Nanobody design review: the DUF3168 domain-containing protein from Paenibacillus

Target sequence: MSVEQLRGQIIRALEQYYPEVPVYDGGEEPGEAYFYPGLISATYDRQREGRYMAIYRFGIRYKKASLLEGEHCADGLSEALAMMQGEAGAYRIVRQAWEAGAAEEGPLFTADFMLYLQSERTEAQKIARMSGGERLK

Starting nanobody, numbered sequentially along the chain: EVQLVESGGGLVQAGGSLGLSCSASGLTVSSYPMGWYRQAPGKQREFVARIFPKGHTIYADTVKGRFTISRDNAKNTVYLQMNSLKPEDTAVYYCSSILGRDDIYWGQGTLVTVSS

Here is the predicted structure of the unmutated complex.
Amino acid sequence: MSVEQLRGQIIRALEQYYPEVPVYDGGEEPGEAYFYPGLISATYDRQREGRYMAIYRFGIRYKKASLLEGEHCADGLSEALAMMQGEAGAYRIVRQAWEAGAAEEGPLFTADFMLYLQSERTEAQKIARMSGGERLK
Amino acid sequence: EVQLVESGGGLVQAGGSLGLSCSASGLTVSSYPMGWYRQAPGKQREFVARIFPKGHTIYADTVKGRFTISRDNAKNTVYLQMNSLKPEDTAVYYCSSILGRDDIYWGQGTLVTVSS
């Protein structure tokens, strides 16, 4: 699963659960309060044989919202993301957090998505060993 | 199998009140986001209200302060109390449930007509 696919799923969940709140993904900024989803960080922990454990931290900033509005939707955002998690088994949500932001930034809700990735180089090395030869890219 | 059955629709004068009910079977209303949508003739179906498993509620701007969504877990029923009704609230009202990603279930609808 790519970062773009995961962002797309997050946007769809926001639109499904909060249809009255715009989701900003570039272009003209909405005049009302809106969600701004984005990747905050990605970490990759090397496992065995080219397998990586990745953690994608996504943030959903609630822009132009009051602190109280942010607090009121924290449980709903948690439910929206929990509904996503069980779907394909492609990832697990291993952390969720909410924090008040600076006045100009607005509240931030974060979730960490854990998934396993396989490098193509290591797959080529496994194939070469299985066929009894060393294979270059 | 999931079934959502709306009731309580009818004819009411502007400024009046009406309560809708949604009886659910095949799911537990406290375990899933439950909601109301409406569709006026010739219009697309639009969001009205949602109640989340933990009790948080949200409303369309056009109904805030006039409509209240609630549920009775013992009766496995969701309600929509509609006050200060306007002719533009005339629509078929649908109960909904979000069961998974892209998995929204609908009832058959109940007609609400608000006369001026």

Every structure and binding outcome here is a computed prediction, with no affinity measurement behind it.

1. R50D/F52W is computed to be unfavorable against the starting nanobody, which remains the parent. In the parent's CDR2, Arg50 hydrogen-bonds to the backbone of target Gln16 and Tyr17, while Phe52 lies against target Tyr17, Tyr18 and Gly76. The mutant has no reliable bound structure. Aspartate cannot donate arginine's hydrogen bonds and tryptophan may be too bulky, so either swap could be responsible.

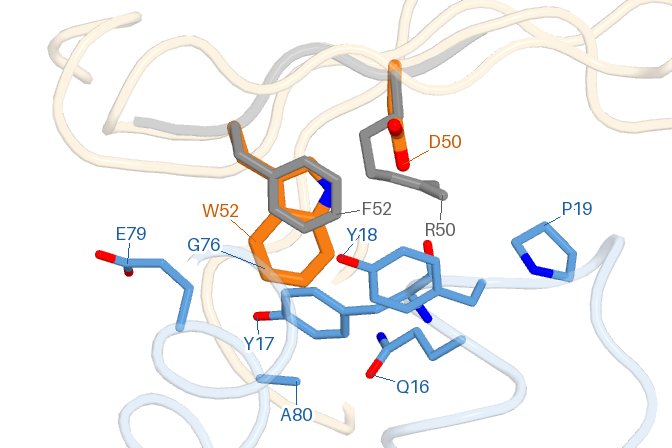
R50D/F52W laid onto the parent's pose near target Gln16, Tyr17, Tyr18 and Gly76, with old side chains gray, new ones orange and target residues blue. In every panel, a dashed line is a polar contact in that particular model; the text follows the consensus of the predictions, so the two can differ.

2. I58M is computed to be unfavorable. The parent's Ile58, in CDR2, rests against target Tyr18, whereas the mutant cannot be placed with confidence. Methionine is also hydrophobic, which suggests that isoleucine's compact, branched shape matters beside this ring.

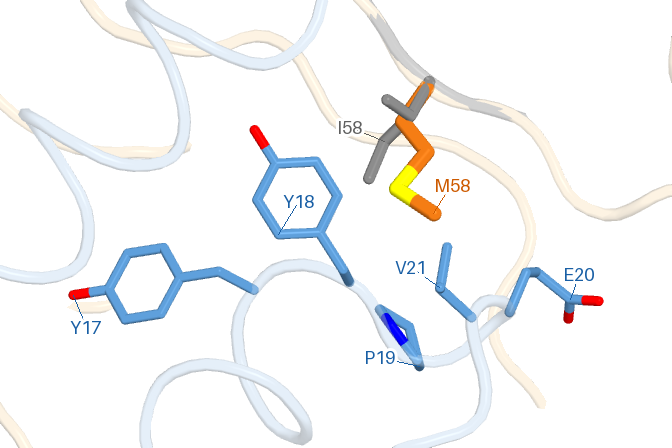
I58M beside target Tyr17, Tyr18 and Pro19.

3. R101L is computed to be strongly favorable, and this mutant becomes the parent. In CDR3, Arg101 hydrogen-bonds to target Gln9 and leans on Glu87; leucine instead lies along the helical target residues Gln9, Arg12 and Ala13. Backbone hydrogen bonds also appear, linking binder Lys54 to target Glu79 and binder Gly100 and Asp102 to target Gln16. Leucine probably suits the nonpolar parts of this helix, and removing a positive charge near target Arg12 may help the loop settle.

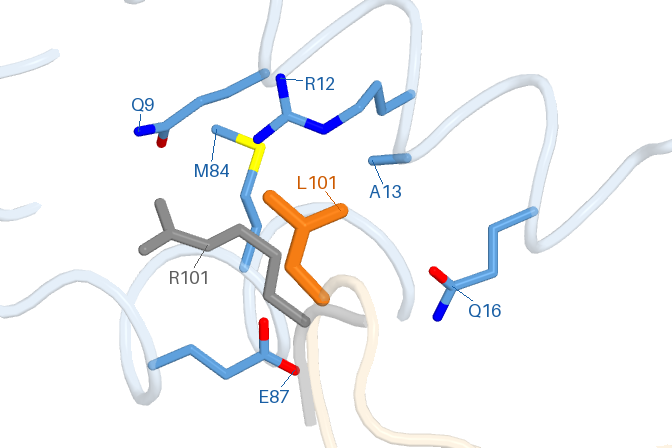
R101L among target Gln9, Arg12, Ala13 and Glu87.

4. For L101W, the computed effect is strongly unfavorable. Leucine's fit against target Gln9, Arg12 and Ala13 gives way to an uncertain binding arrangement. The large indole ring likely exceeds the available space, and the parent keeps Leu101.

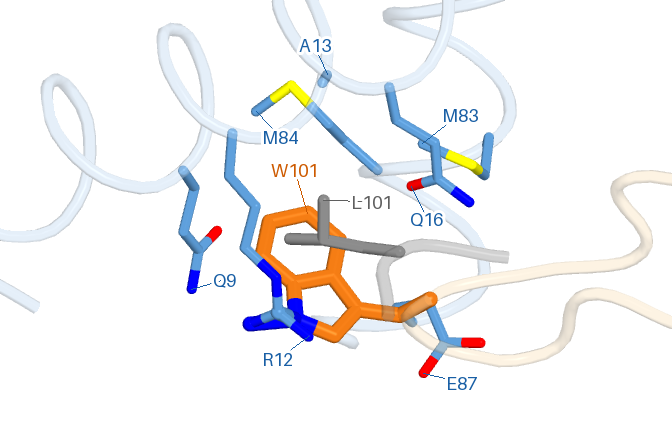
L101W with target Gln9, Arg12, Ala13 and Met83.

5. F52N/I58F is computed to be highly unfavorable. Both parent side chains touch target Tyr18, and Phe52 also covers target Tyr17, Gly76 and Glu79. No dependable complex emerges for the mutant. Asparagine would give up a broad aromatic surface and phenylalanine might crowd position 58, but their effects cannot be separated.

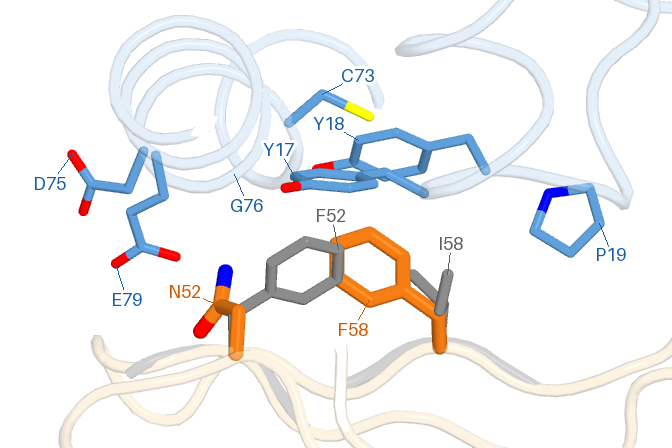
F52N/I58F overlaid on the parent's pose, with target Tyr17, Tyr18, Gly76 and Glu79.

6. Together, P33T/L99V/D102K are computed to be strongly unfavorable. Threonine keeps the CDR1 proline's contact with target Tyr17, and valine loses only Leu99's marginal touch on target Met83. Lys102 merely grazes target Gln16 and Glu87, giving up aspartate's salt bridge to target Arg12 and backbone hydrogen bond to Gln16. Other contacts shift too: binder Gly100 moves its backbone bond from target Gln16 to Tyr17, and binder Pro53 leaves target Glu79. Charge reversal beside Arg12 is a plausible cause, though it is not tested alone.

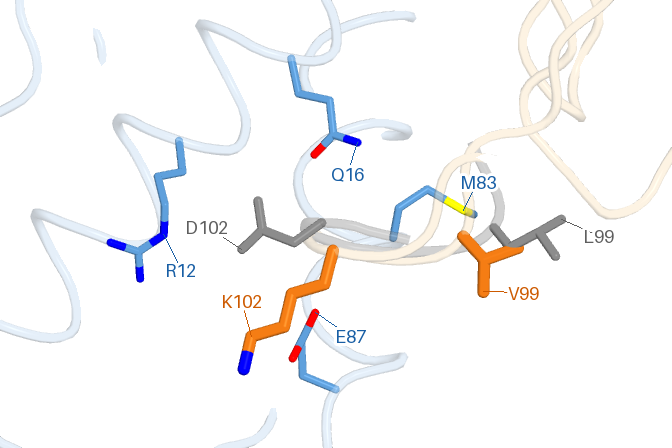
D102K and L99V near target Arg12, Gln16, Met83 and Glu87.

7. P53I/Y59R/I104S is computed to be favorable, and all three swaps carry forward. Ile53 keeps proline's contact with target Glu79 and adds a backbone hydrogen bond to it, perhaps because isoleucine has the amide hydrogen that proline lacks. Binder position 59 only brushes target Glu20 before and after, while Ser104 retains little of isoleucine's contact with target Gln16. Elsewhere, binder Lys54 gains a salt bridge to target Asp75, and binder Arg50 settles against target Tyr17. Target Glu20 trades its contact with binder Ala60 for a backbone hydrogen bond with Asp61. A better-seated CDR2 may explain the gain, but no single swap can be credited.

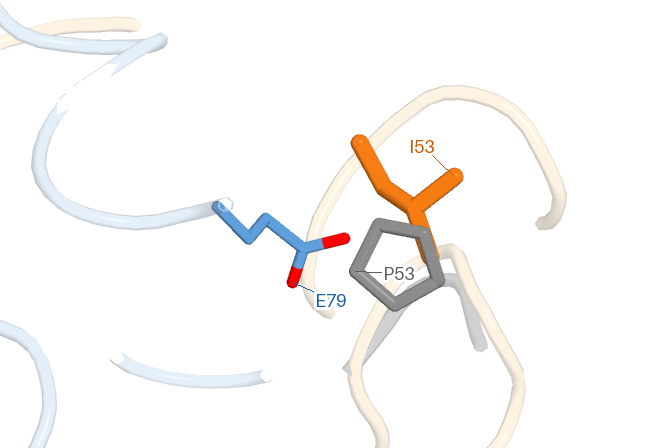
P53I next to target Glu79.

8. The computed effect of I98S is strongly unfavorable. Ile98 in CDR3 sits against target Gln16 and Tyr17, and with serine the nanobody finds no convincing placement. A small polar side chain probably leaves this surface poorly covered.

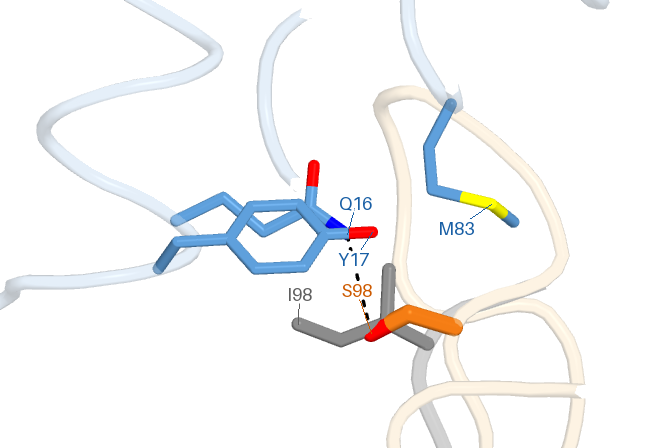
I98S facing target Gln16, Tyr17 and Met83.

9. I98M/G100Y is computed to be unfavorable by a wide margin. Met98 still contacts target Gln16 and Tyr17, while Tyr100 rests on target Gly86 in place of glycine's backbone hydrogen bond to Gln16. The cost could come from that lost bond, from methionine's greater flexibility, or from both.

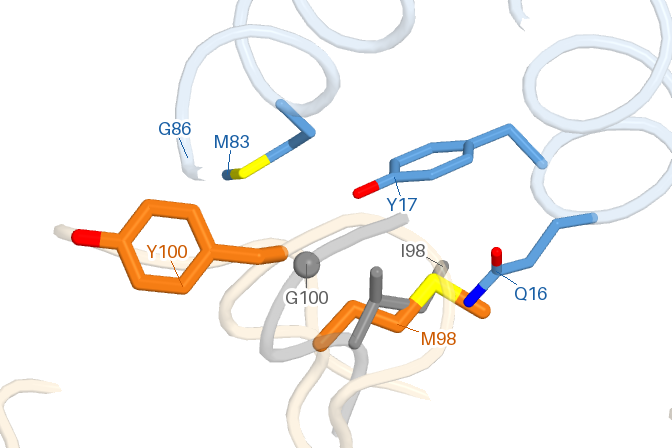
I98M/G100Y with target Gln16, Tyr17, Met83 and Gly86.

10. H56S/R59N/D102I is computed to be highly unfavorable. In the parent, His56 lies against target His72 and hydrogen-bonds to its backbone, Arg59 skims target Glu20, and Asp102 engages target Arg12 and Gln16. The mutant's own contacts are too uncertain to read. Serine probably falls short of His72 and isoleucine cannot form a salt bridge, so CDR2 and CDR3 may both lose support.

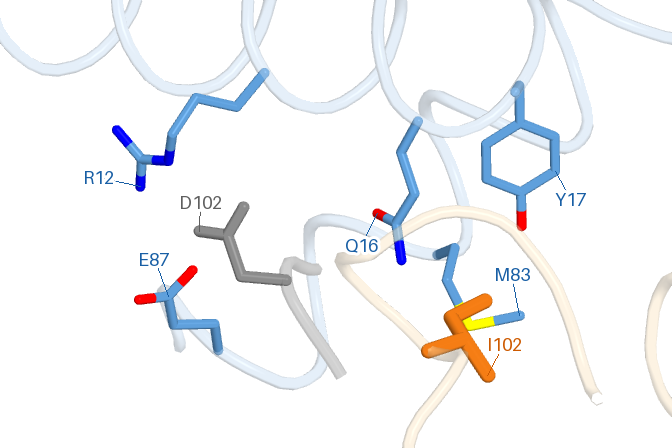
D102I superimposed on the parent's pose near target Arg12 and Gln16.

11. R50S is computed to be strongly unfavorable. The parent's Arg50 both lies against target Tyr17 and hydrogen-bonds to its backbone; the mutant has no well-defined binding mode. This single swap points to a need for arginine's combination of reach and hydrogen-bond donors.

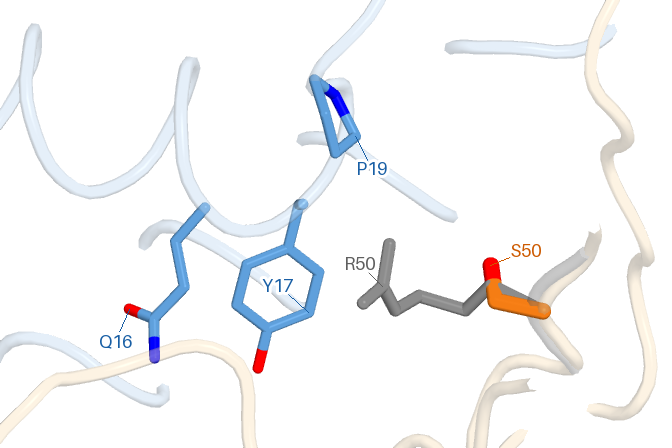
R50S laid onto the parent's pose beside target Gln16, Tyr17 and Pro19.

12. The pair L99K/G100S is computed to be favorable and is taken into the parent. Lys99 makes no lasting target contact, where leucine only grazes target Met83, and Ser100 preserves glycine's backbone hydrogen bond to target Gln16. The new contacts lie elsewhere: binder His56 meets target Asp75, binder Leu101 reaches target Met83, and binder Asp103 forms a backbone hydrogen bond with target Gln16. The benefit may therefore be indirect, through the shape of CDR3, and cannot be assigned to either swap.

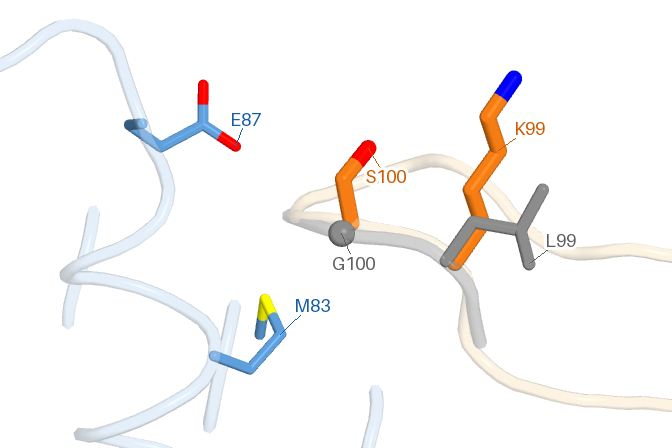
L99K/G100S near target Met83 and Glu87.

13. With R50I/D102W, the computed result is strongly unfavorable. The parent's Arg50 bonds to the backbone of target Tyr17, and its Asp102 pairs with target Arg12. Neither new side chain can reproduce those interactions, which may be why no reliable complex is predicted.

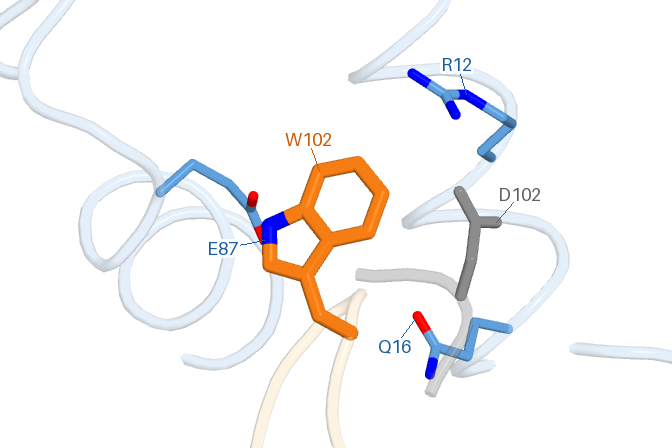
D102W overlaid on the parent's pose, with target Arg12, Gln16 and Glu87.

14. I98Q is computed to be highly unfavorable. Glutamine keeps isoleucine's contacts with target Gln16 and Tyr17, and even adds a hydrogen bond to the former and a backbone bond with the latter. However, binder Ser100 loses its backbone bond to target Gln16, and binder His56 and Leu101 part from target Asp75 and Met83, respectively. The new bonds apparently do not repay those losses or the cost of taking a polar amide out of water.

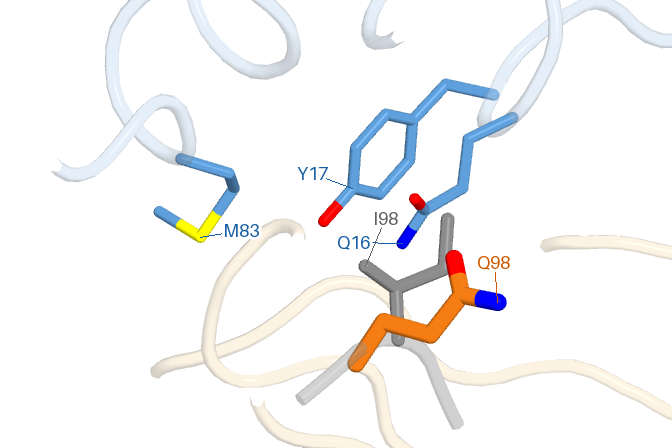
I98Q beside target Gln16, Tyr17 and Met83.

15. R50I/L101D is computed to be strongly unfavorable, so the parent stands. Its Arg50 holds target Tyr17, while its Leu101 touches target Gln9, Arg12, Ala13 and Met83 and shares a backbone hydrogen bond with Glu87. The mutant cannot be positioned reliably. Losing arginine's hydrogen bond and putting a charge into leucine's site could each contribute.

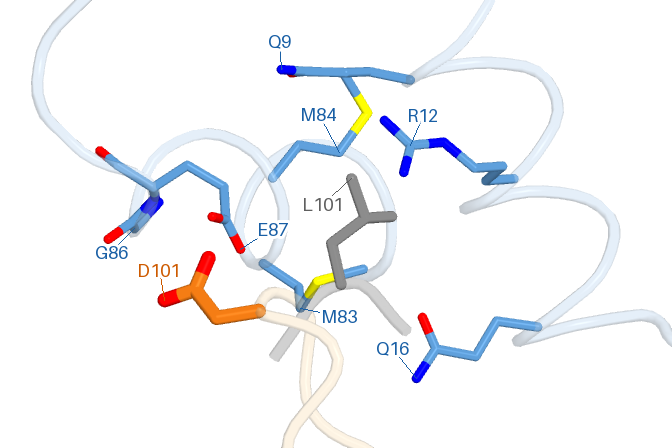
L101D superimposed on the parent's pose among target Gln9, Arg12, Met83 and Glu87.

The best design overall is mutant 12, which carries P53I/Y59R/L99K/G100S/R101L/I104S. It is computed to be far more favorable than the starting nanobody, and its interface is predicted with confidence.

Final sequence: EVQLVESGGGLVQAGGSLGLSCSASGLTVSSYPMGWYRQAPGKQREFVARIFIKGHTIRADTVKGRFTISRDNAKNTVYLQMNSLKPEDTAVYYCSSIKSLDDSYWGQGTLVTVSS

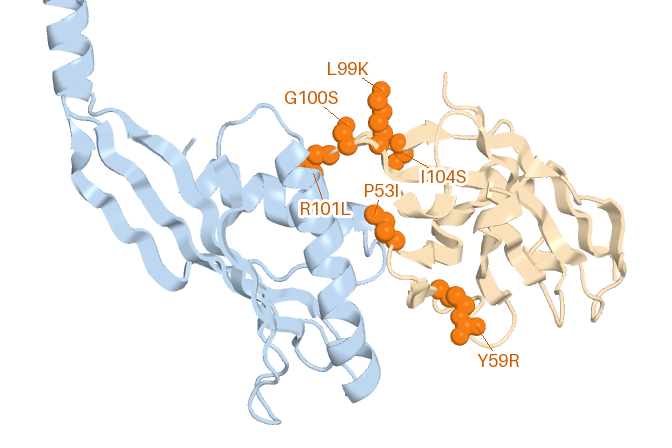
The whole final complex, with the target pale blue, the binder pale orange and side chains that differ from the start as orange spheres.

The predictions favor a binder that grips target Gln16, Tyr17 and Tyr18 with CDR2 and CDR3 together. Single swaps give the clearest evidence for four binder positions: a long hydrogen-bond donor, arginine, at 50; branched hydrophobic isoleucines at 58 and 98; and a medium-sized nonpolar leucine at 101. Backbone hydrogen bonds between CDR3 and target Gln16 accumulate as the design improves and look worth preserving.

On the weaker evidence of combined swaps, the predictions also favor an aromatic Phe52 against the target's tyrosines, His56 against target His72, and an acidic Asp102 opposite target Arg12. Binder Ile53 and Lys54 add modelled contacts with the target's acidic Glu79 and Asp75, while positions 59, 99 and 104 accept polar side chains that make little contact. The changes to avoid are shortening Arg50, making position 98 polar, placing methionine at 58, and putting a charge or a bulky ring at 101.